# Substitutions in a nanobody against Pseudomonas immunity protein 8

A tryptophan on a β-strand is the landmark of this site on immunity protein 8 of a Pseudomonas polymorphic toxin system. The site also includes aliphatic side chains and a tail rich in lysine and glutamate. The binder is a 123-residue nanobody.

Target sequence: MSITNPKVIDIWAIPKSAPDSLLLIMVDPLEWGDEAAHSEHLLLLQEKINTYITFIESEEIYSEIPDACGKHLIIRVLGLHELPEQVDWFFKRIIEILHERSIGFDFELKVKEEAPSL

Starting binder sequence: DVQLVESGGGLVQPGGSLRLSCAASGFSSSIKSSGWFRQAPGKEREFIGAIDLGTGTIFYAISEKGRFTISRDNSKNTLYLQMNSLRPEDTAVYYCAKSGYSFIEFPGYADYWGQGTLVTVSS

The predicted pose of the binder on its target:
Amino acid sequence: MSITNPKVIDIWAIPKSAPDSLLLIMVDPLEWGDEAAHSEHLLLLQEKINTYITFIESEEIYSEIPDACGKHLIIRVLGLHELPEQVDWFFKRIIEILHERSIGFDFELKVKEEAPSL
Amino acid sequence: DVQLVESGGGLVQPGGSLRLSCAASGFSSSIKSSGWFRQAPGKEREFIGAIDLGTGTIFYAISEKGRFTISRDNSKNTLYLQMNSLRPEDTAVYYCAKSGYSFIEFPGYADYWGQGTLVTVSS
Repeated sequence: MSITNPKVIDIWAIPKSAPDSLLLIMVDPLEWGDEAAHSEHLLLLQEKINTYITFIESEEIYSEIPDACGKHLIIRVLGLHELPEQVDWFFKRIIEILHERSIGFDFELKVKEEAPSL
Repeated sequence: DVQLVESGGGLVQPGGSLRLSCAASGFSSSIKSSGWFRQAPGKEREFIGAIDLGTGTIFYAISEKGRFTISRDNSKNTLYLQMNSLRPEDTAVYYCAKSGYSFIEFPGYADYWGQGTLVTVSS
């Protein structure tokens, strides 16, 4: 599960707090590095996002996840690293594009936690 | 000591249903994820889904195609896997696992594994 495998849908969830929504989640484990590395990282994200949009708009989602029928669909990037401010424009643009298609989009930072008493 | 014991496996016909249980004993407030995995003969262990214990949100791998439902009963410290519309390719040993990490970030790692319960789907 990773944006380095751009042709795969990683996971889905129905949030407890929003049971009328279905999340399609992609995992972004990559460090952002310096500004020179940002462009390649964004291209990986763009390719993965396009795969998710195709999954929805081809209606393949409904045969693969019958519970998605009638739900508000949201694409979520689950990142292991904080977003640099220099890439905020990308996420804002994706939100706008997907809003016109009635698809939600967001980013969630998943902070790595210490292992339990090892 | 933390112990995870799966139960509810057995022989079932295609199209049937089973509910697996994972009884946990022991105590660790640092566990963040509880989930289910399976391993078919000759295959690698495969993530099915997990619950984030902090938010209560349940995540599923796309490969199970919505046929499986994870739930928990906190009063009994038990995790469930409801499996519907079972197919021969669902034949595997099913494992419950707990981790202080997200299974999404570290899909092959858990701090605790159960011994597994066998599910056989055959006519």

All structures and outcomes here are computed, and none is measured. Numbering runs sequentially along each chain, without an antibody scheme. Each variant is built on and compared with the current lead, initially the starting design.

## Phe106Asn

How does Phe106Asn affect complex formation?

Prediction: Complex formation is expected to be favoured.

In the binder's CDR3, Phe106 rests against target Lys112, whereas asparagine finds no lasting partner. The lost contact does not explain the gain, though a small polar residue may suit these charged surroundings better than a hydrophobic ring. This variant becomes the current lead.

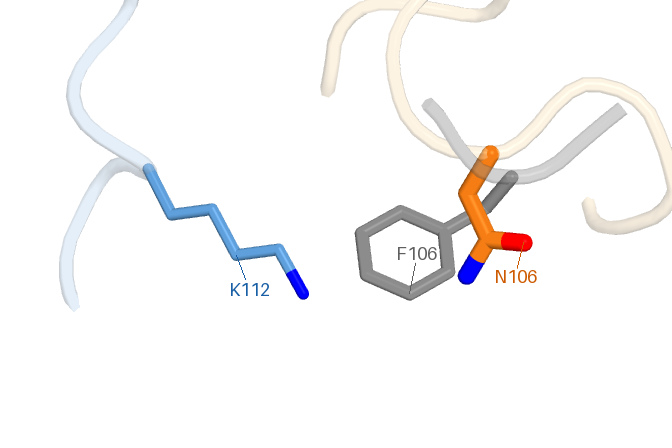
Phe106Asn beside target Lys112, with the old side chain gray, the new one orange and target residues blue. Here and below, any dashes link polar atoms that lie close in one sampled model; the discussion ignores those that don't recur across predictions.

## Phe59Ala, Tyr101Leu and Glu105Asp

With these substitutions, does the binder become less sticky toward the target?

Prediction: Yes, it is modelled as far less sticky.

In the current lead, CDR2 Phe59 covers target Ile11, Ala13 and Ile25. In CDR3, Glu105 meets target Leu80 and Lys110, while Tyr101 has no stable contact. The variant cannot be placed reliably. Stripping a ring from a hydrophobic patch is a plausible cost, but the three effects cannot be separated.

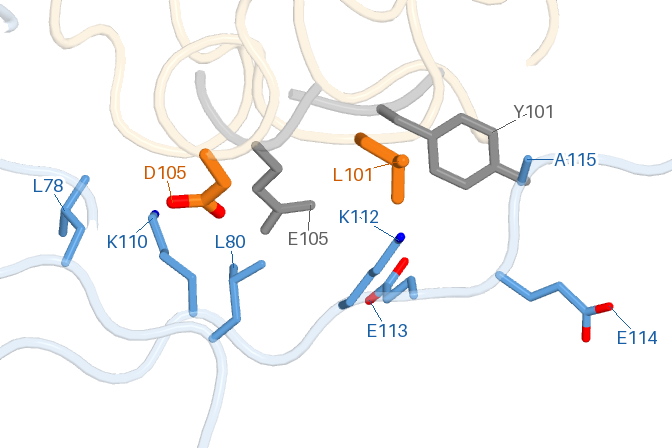
Glu105Asp and Tyr101Leu near target Leu80, Lys110 and Glu113.

## Ile58Trp

Would you expect Ile58Trp to loosen the binder's hold?

Prediction: Yes, the computed hold loosens.

Ile58 in CDR2 only grazes target Trp12, Ala13 and Ile14. The bulky replacement might disturb the neighbouring binder residues Phe59 and Tyr60, but there is no dependable model of the complex to check this against.

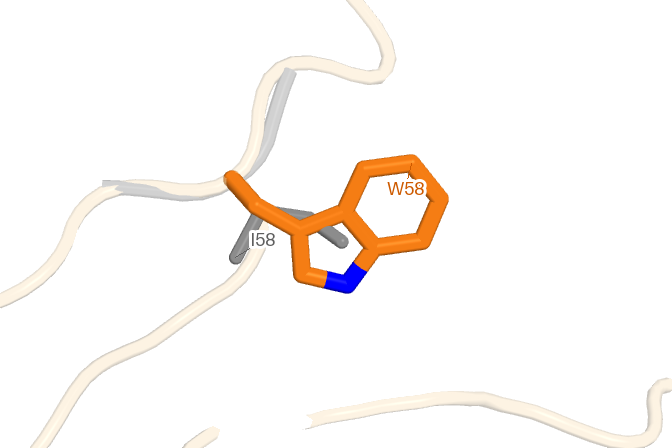
Ile58Trp, with no target residue near enough to be drawn.

## Tyr101Arg

Is Tyr101Arg favourable or unfavourable for binding?

Prediction: Neither; it looks neutral in the model.

The binder's tyrosine has no settled partner, and arginine merely brushes target Lys112, Glu113 and Glu114. Its positive charge forms no salt bridge with either glutamate, which may be why it adds nothing. The current lead keeps tyrosine.

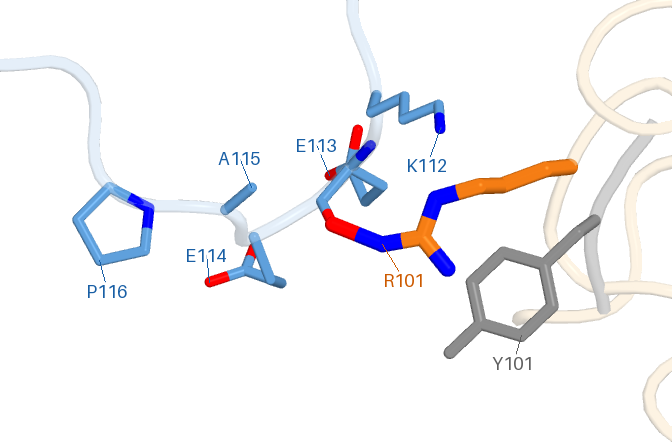
Tyr101Arg alongside target residues Lys112 to Pro116.

## Gly56Pro, Phe59Ser and Ser102Phe

Say we engineer these into the binder. Gain, loss, or no real change in binding?

Prediction: A loss is expected.

Binder Gly56 and Ser102 lightly touch target Lys16 and Lys110, respectively, while Phe59 lies on the hydrophobic patch. The variant's placement is uncertain. Serine would cover that patch poorly, proline could strain CDR2, and phenylalanine could crowd CDR3, so any of them may contribute.

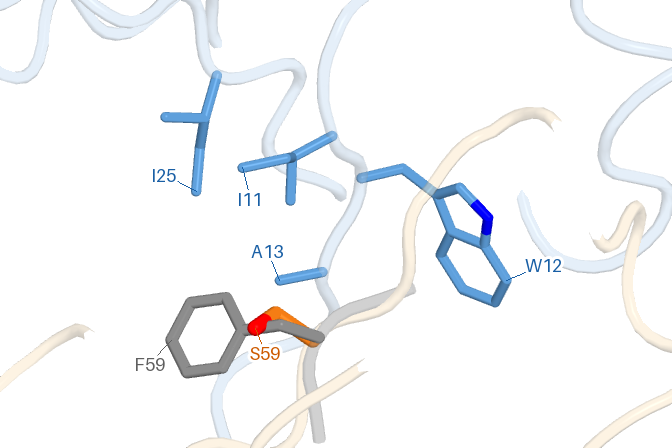
Phe59Ser with target Ile11, Trp12, Ala13 and Ile25.

## Lys32Val, Gly56Thr and Glu105Asp

Is this variant a stronger binder?

Prediction: No, it is computed to be much weaker.

Valine removes a CDR1 positive charge that skims target Glu113, and threonine replaces a flexible glycine near target Lys16. Aspartate shortens the side chain lying against target Leu80 and Lys110. No trustworthy complex emerges. Both variants containing Glu105Asp fare badly, but neither isolates it.

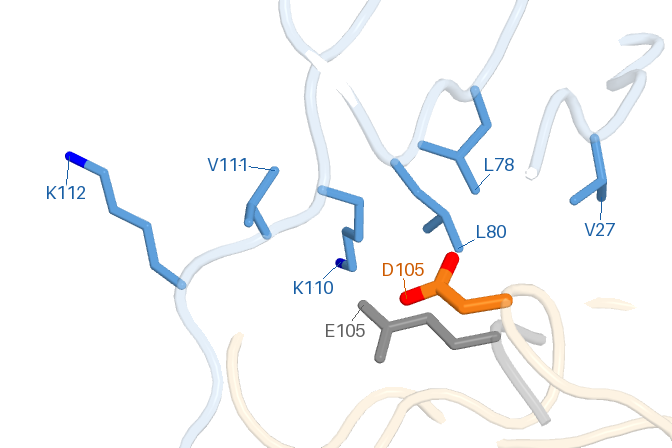
Glu105Asp among target Val27, Leu78, Leu80 and Lys110.

## Gly56Pro, Tyr101Phe and Ile104Val

What do these substitutions do to complex formation?

Prediction: It is expected to be strongly disfavoured.

Binder Ile104 sits against target Ile11 and Leu78, and valine has less reach. Tyr101Phe removes a hydroxyl from an unengaged ring, while Gly56Pro stiffens CDR2 near target Lys16. The new contacts cannot be assigned. Each variant replacing Gly56 loses ground, although always with other substitutions present.

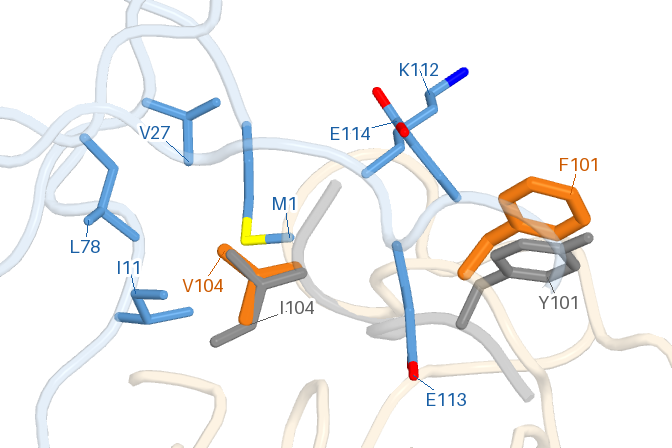
Ile104Val and Tyr101Phe with target Ile11, Leu78, Lys112 and Glu113.

## Ser102Asn

With Ser102Asn, does the binder become less sticky?

Prediction: No, it is modelled as far stickier.

Binder Ser102 makes only glancing contact with target Lys110, whereas Asn102 forms a backbone-to-backbone hydrogen bond with target Val111. The binder also shifts, bringing its Tyr101 against target Lys110, Val111 and Lys112. In exchange, binder Ile104 leaves target Ile11 and binder Pro107 leaves target Met1.

Because the new bond uses main-chain atoms, asparagine probably acts indirectly, favouring a CDR3 shape that lies along the target's tail. This variant becomes the current lead.

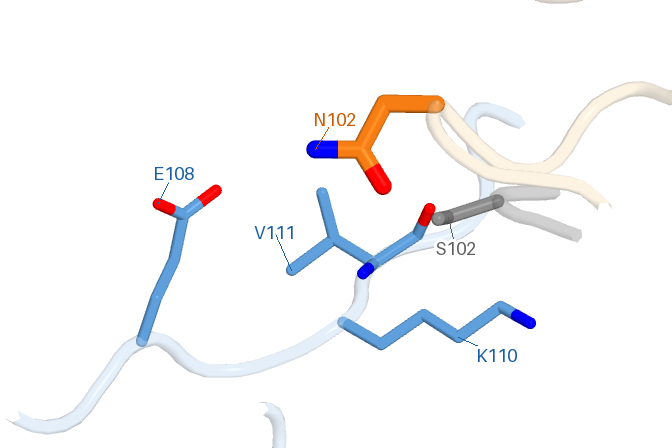
Ser102Asn with target Glu108, Lys110 and Val111, the old binder superimposed on the new pose.

## Asn102Trp

Would you expect Asn102Trp to loosen the binder's hold?

Prediction: Yes, the computed hold loosens greatly.

The backbone bond to target Val111 disappears, leaving only faint contact with target Glu108. Both the smaller serine and the larger tryptophan trail asparagine, suggesting that loop geometry matters more here than side-chain surface.

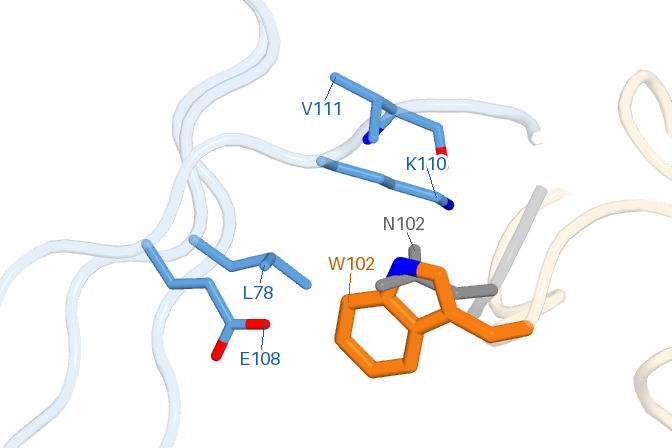
Asn102Trp near target Leu78, Glu108, Lys110 and Val111.

## Ile104Val

Is Ile104Val alone favourable or unfavourable for binding?

Prediction: Neither; the modelled effect is neutral.

In the shifted arrangement, binder Ile104 just reaches target Lys110, and valine does likewise. Trimming such a lightly engaged side chain apparently costs little, though this need not hold for the earlier arrangement. The current lead stays as it is.

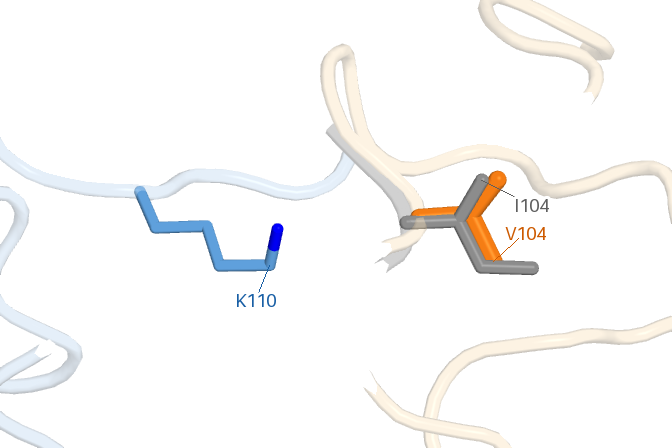
Ile104Val beside target Lys110.

## Ser30Gln, Thr57Phe and Asp111Tyr

Say we introduce these together. Gain, loss, or no real change in binding?

Prediction: A large loss is expected.

Binder Thr57 leans on target Pro15 and hydrogen-bonds to the backbone of target Lys16. Binder Asp111 forms a salt bridge with target Lys112, while Ser30 in CDR1 grazes target Glu113. The variant has no reliable placement. Phenylalanine lacks threonine's hydroxyl and tyrosine lacks aspartate's charge, so either could be costly.

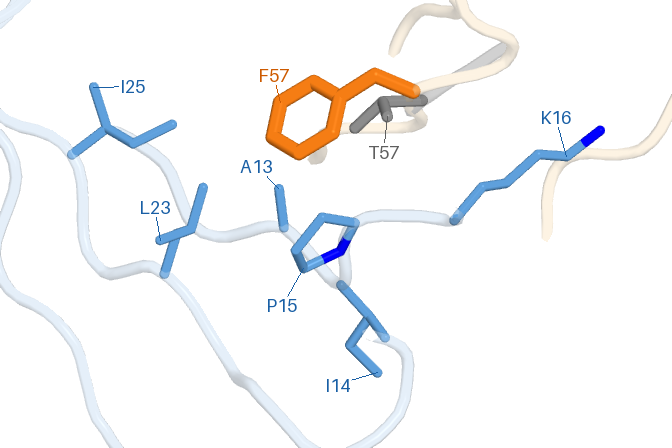
Thr57Phe near target Ala13, Ile14, Pro15 and Lys16.

## Thr55Glu, Phe103Leu and Ile104Val

Is this variant a stronger binder?

Prediction: Yes, it is computed to be stronger.

Where binder Thr55 hardly reaches target Lys16, the longer glutamate lies against it and hydrogen-bonds to target Ser17. In CDR3, Leu103 retains a backbone hydrogen bond to target Lys110 but gives up phenylalanine's contacts with target Ile11 and Leu78. Binder Val104 has no lasting contact.

An acid beside a lysine is a plausible source of the gain, but no variant tests it alone. All three substitutions enter the current lead.

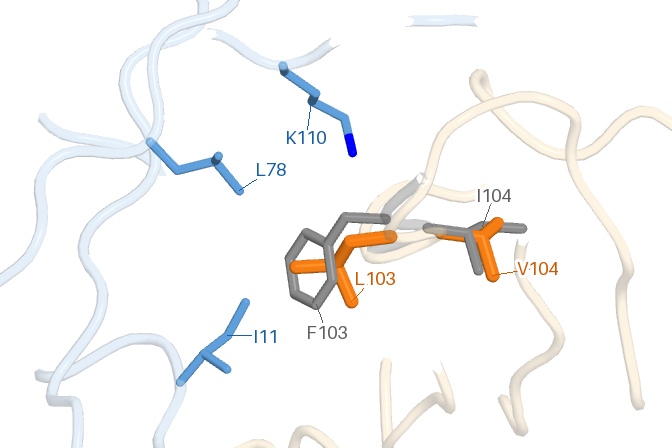
Phe103Leu and Ile104Val with target Ile11, Leu78 and Lys110.

## Ser30Lys

How does Ser30Lys affect complex formation?

Prediction: It is expected to be essentially unaffected.

Binder Ser30 now rests on target Ala115. Lysine instead meets target Glu113 and Pro116, without a salt bridge, and the backbone bond between binder Gly100 and target Glu113 is lost. These changes may cancel. Serine stays.

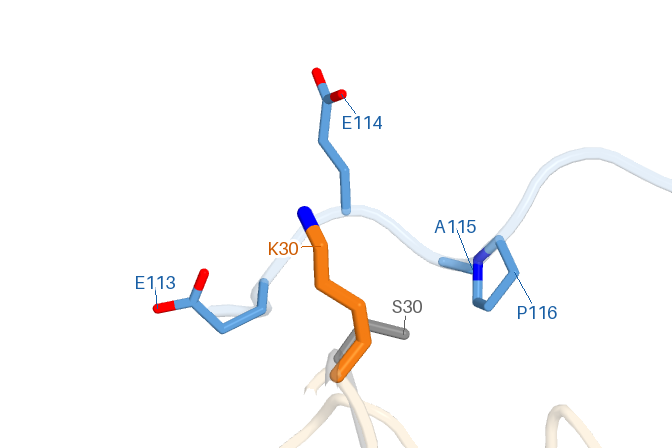
Ser30Lys beside target residues Glu113 to Pro116.

## Lys32Asn, Glu55Tyr and Thr57Ile

With these substitutions, does the binder become less sticky?

Prediction: Yes, it is modelled as far less sticky.

Binder Asn32 keeps little of lysine's contact with target Glu113, and binder Tyr55 leaves target Lys16 and Ser17 for Glu108. Binder Ile57 still meets target Pro15 but has no hydroxyl to bond with the Lys16 backbone.

Elsewhere, binder Ile62 loses its backbone bond to target Asp10, and binder Tyr101 leaves target Leu80. New contacts from binder Ile31 to target Pro116 and binder Asn102 to target Lys110 apparently cannot compensate. The lost hydrogen bonds are a likely cause, though no single substitution can be blamed.

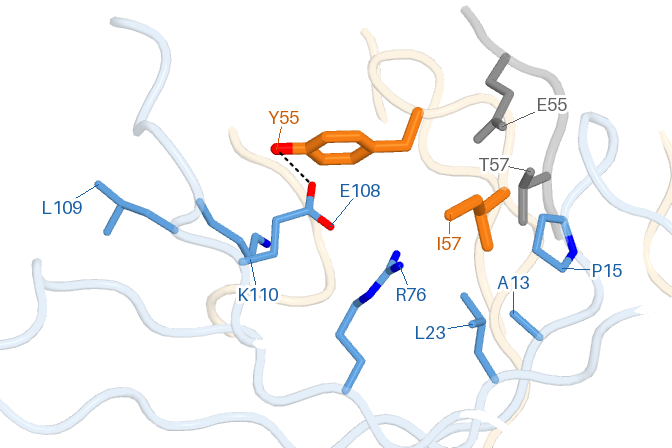
Thr57Ile and Glu55Tyr with target Pro15, Leu23, Arg76 and Glu108.

## Tyr109Leu

Would you expect Tyr109Leu to loosen the binder's hold?

Prediction: No, the computed hold is about the same.

Tyr109 in CDR3 lies against target Lys110, which leucine only brushes. The ring seems dispensable, perhaps because other CDR3 residues also engage that lysine. The substitution is not carried forward.

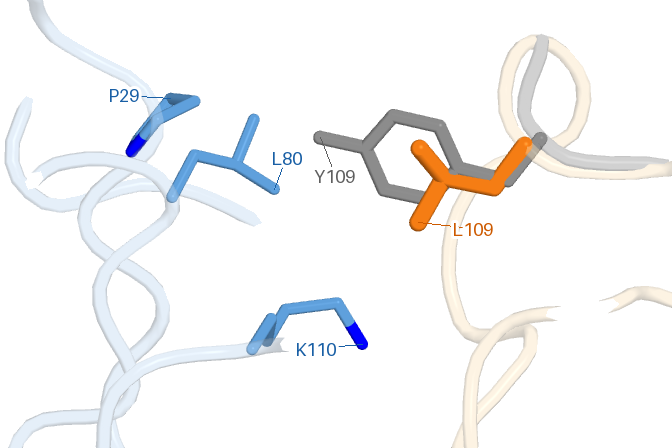
Tyr109Leu near target Pro29, Leu80 and Lys110.

## Ser30Tyr

Is Ser30Tyr favourable or unfavourable for binding?

Prediction: Neither; it is modelled as neutral.

Tyrosine keeps serine's contact with target Ala115 and adds Glu114 and Pro116. This stretch near the target's end may be too mobile to reward extra coverage. The current lead is unchanged.

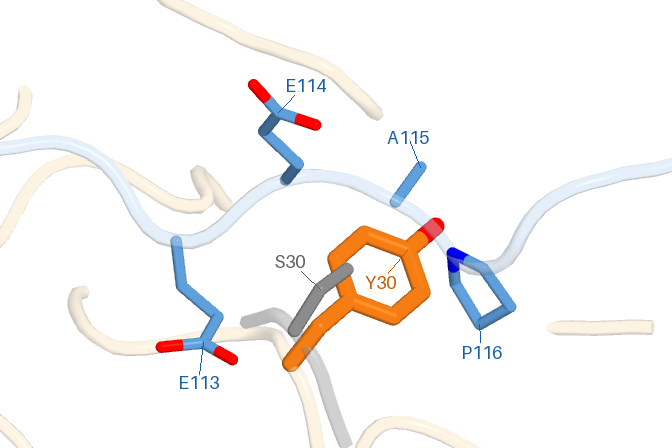
Ser30Tyr alongside target residues Glu113 to Pro116.

## Ser30Val

Say we engineer in Ser30Val. Gain, loss, or no real change in binding?

Prediction: No real change is expected.

Valine trades contact with target Ala115 for Glu113 and Glu114. Charged, aromatic and branched replacements all perform much like serine, suggesting a tolerant position. Serine again stays.

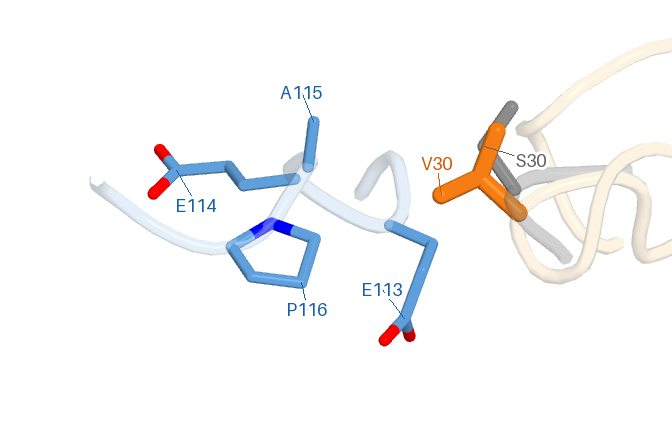
Ser30Val near target residues Glu113 to Pro116.

## Asp111Tyr

Is the Asp111Tyr variant a stronger binder?

Prediction: No, it is computed to be much weaker.

The salt bridge to target Lys112 gives way to contacts with target Ala115 and Pro116, and binder Tyr112 reaches target Leu118. Meanwhile, binder Gly100 loses its backbone bond to target Glu113, and binder Tyr101 leaves target Leu80 and Lys110.

The charge pair probably keeps CDR3 aligned with the tail. This substitution could by itself account for the loss seen when it accompanies Ser30Gln and Thr57Phe, and it is not kept.

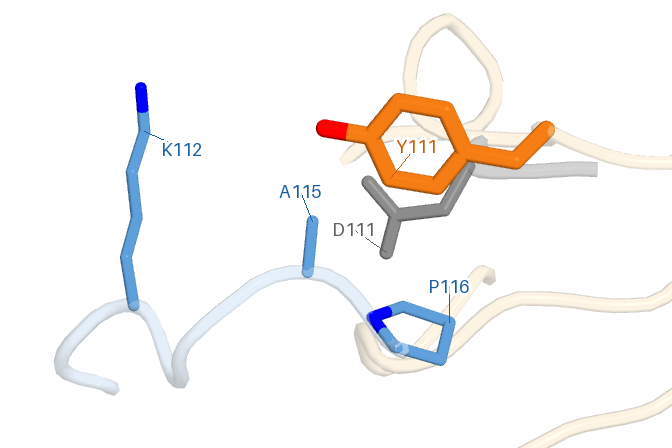
Asp111Tyr with target Lys112, Ala115 and Pro116.

## What this target wants from a binder

The best design carries Thr55Glu, Ser102Asn, Phe103Leu, Ile104Val and Phe106Asn. It is predicted to bind far better than the start, with a confidently modelled interface.

Final binder sequence: DVQLVESGGGLVQPGGSLRLSCAASGFSSSIKSSGWFRQAPGKEREFIGAIDLGEGTIFYAISEKGRFTISRDNSKNTLYLQMNSLRPEDTAVYYCAKSGYNLVENPGYADYWGQGTLVTVSS

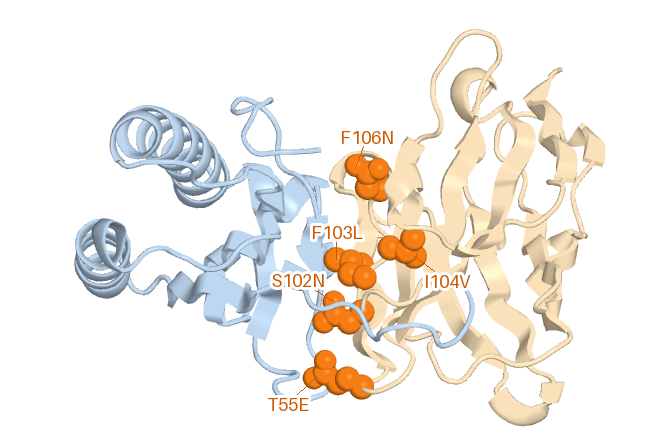
The final complex, with the target pale blue, the binder pale orange and side chains that differ from the start as orange spheres.

Around target Trp12, the predictions favour hydrophobic coverage with backbone pairing. Binder Phe59 covers target Ile11, Ala13 and Ile25. In the framework, Tyr60 pairs with target Trp12, Ile62 meets target Ile9, Phe55 and Ile65, Phe47 covers target Met1 and Ile11, and Lys65 forms a salt bridge with target Glu64. No variant tests these framework positions.

At the target's loops, the predictions favour well-placed polar residues. The clearest cases are binder Asp111, opposite target Lys112, and binder Asn102, which may shape CDR3, although its bond to target Val111 is not among the final contacts. Binder Gly100, Tyr101, Leu103 and Glu105 engage target Lys110 to Glu113. With support only from combined substitutions, an acid at binder position 55 and a hydroxyl at 57 appear to suit target Pro15 to Ser17.

Binder position 30 tolerates varied side chains, 104 and 109 accept smaller aliphatic ones, and 106 does better with asparagine than phenylalanine. The predictions disfavour tryptophan at 58 or 102 and tyrosine at 111, and less directly argue against replacing binder Gly56 or shrinking Phe59 or Glu105. Overall, they favour preserving hydrogen bonds and charge pairs over adding bulk.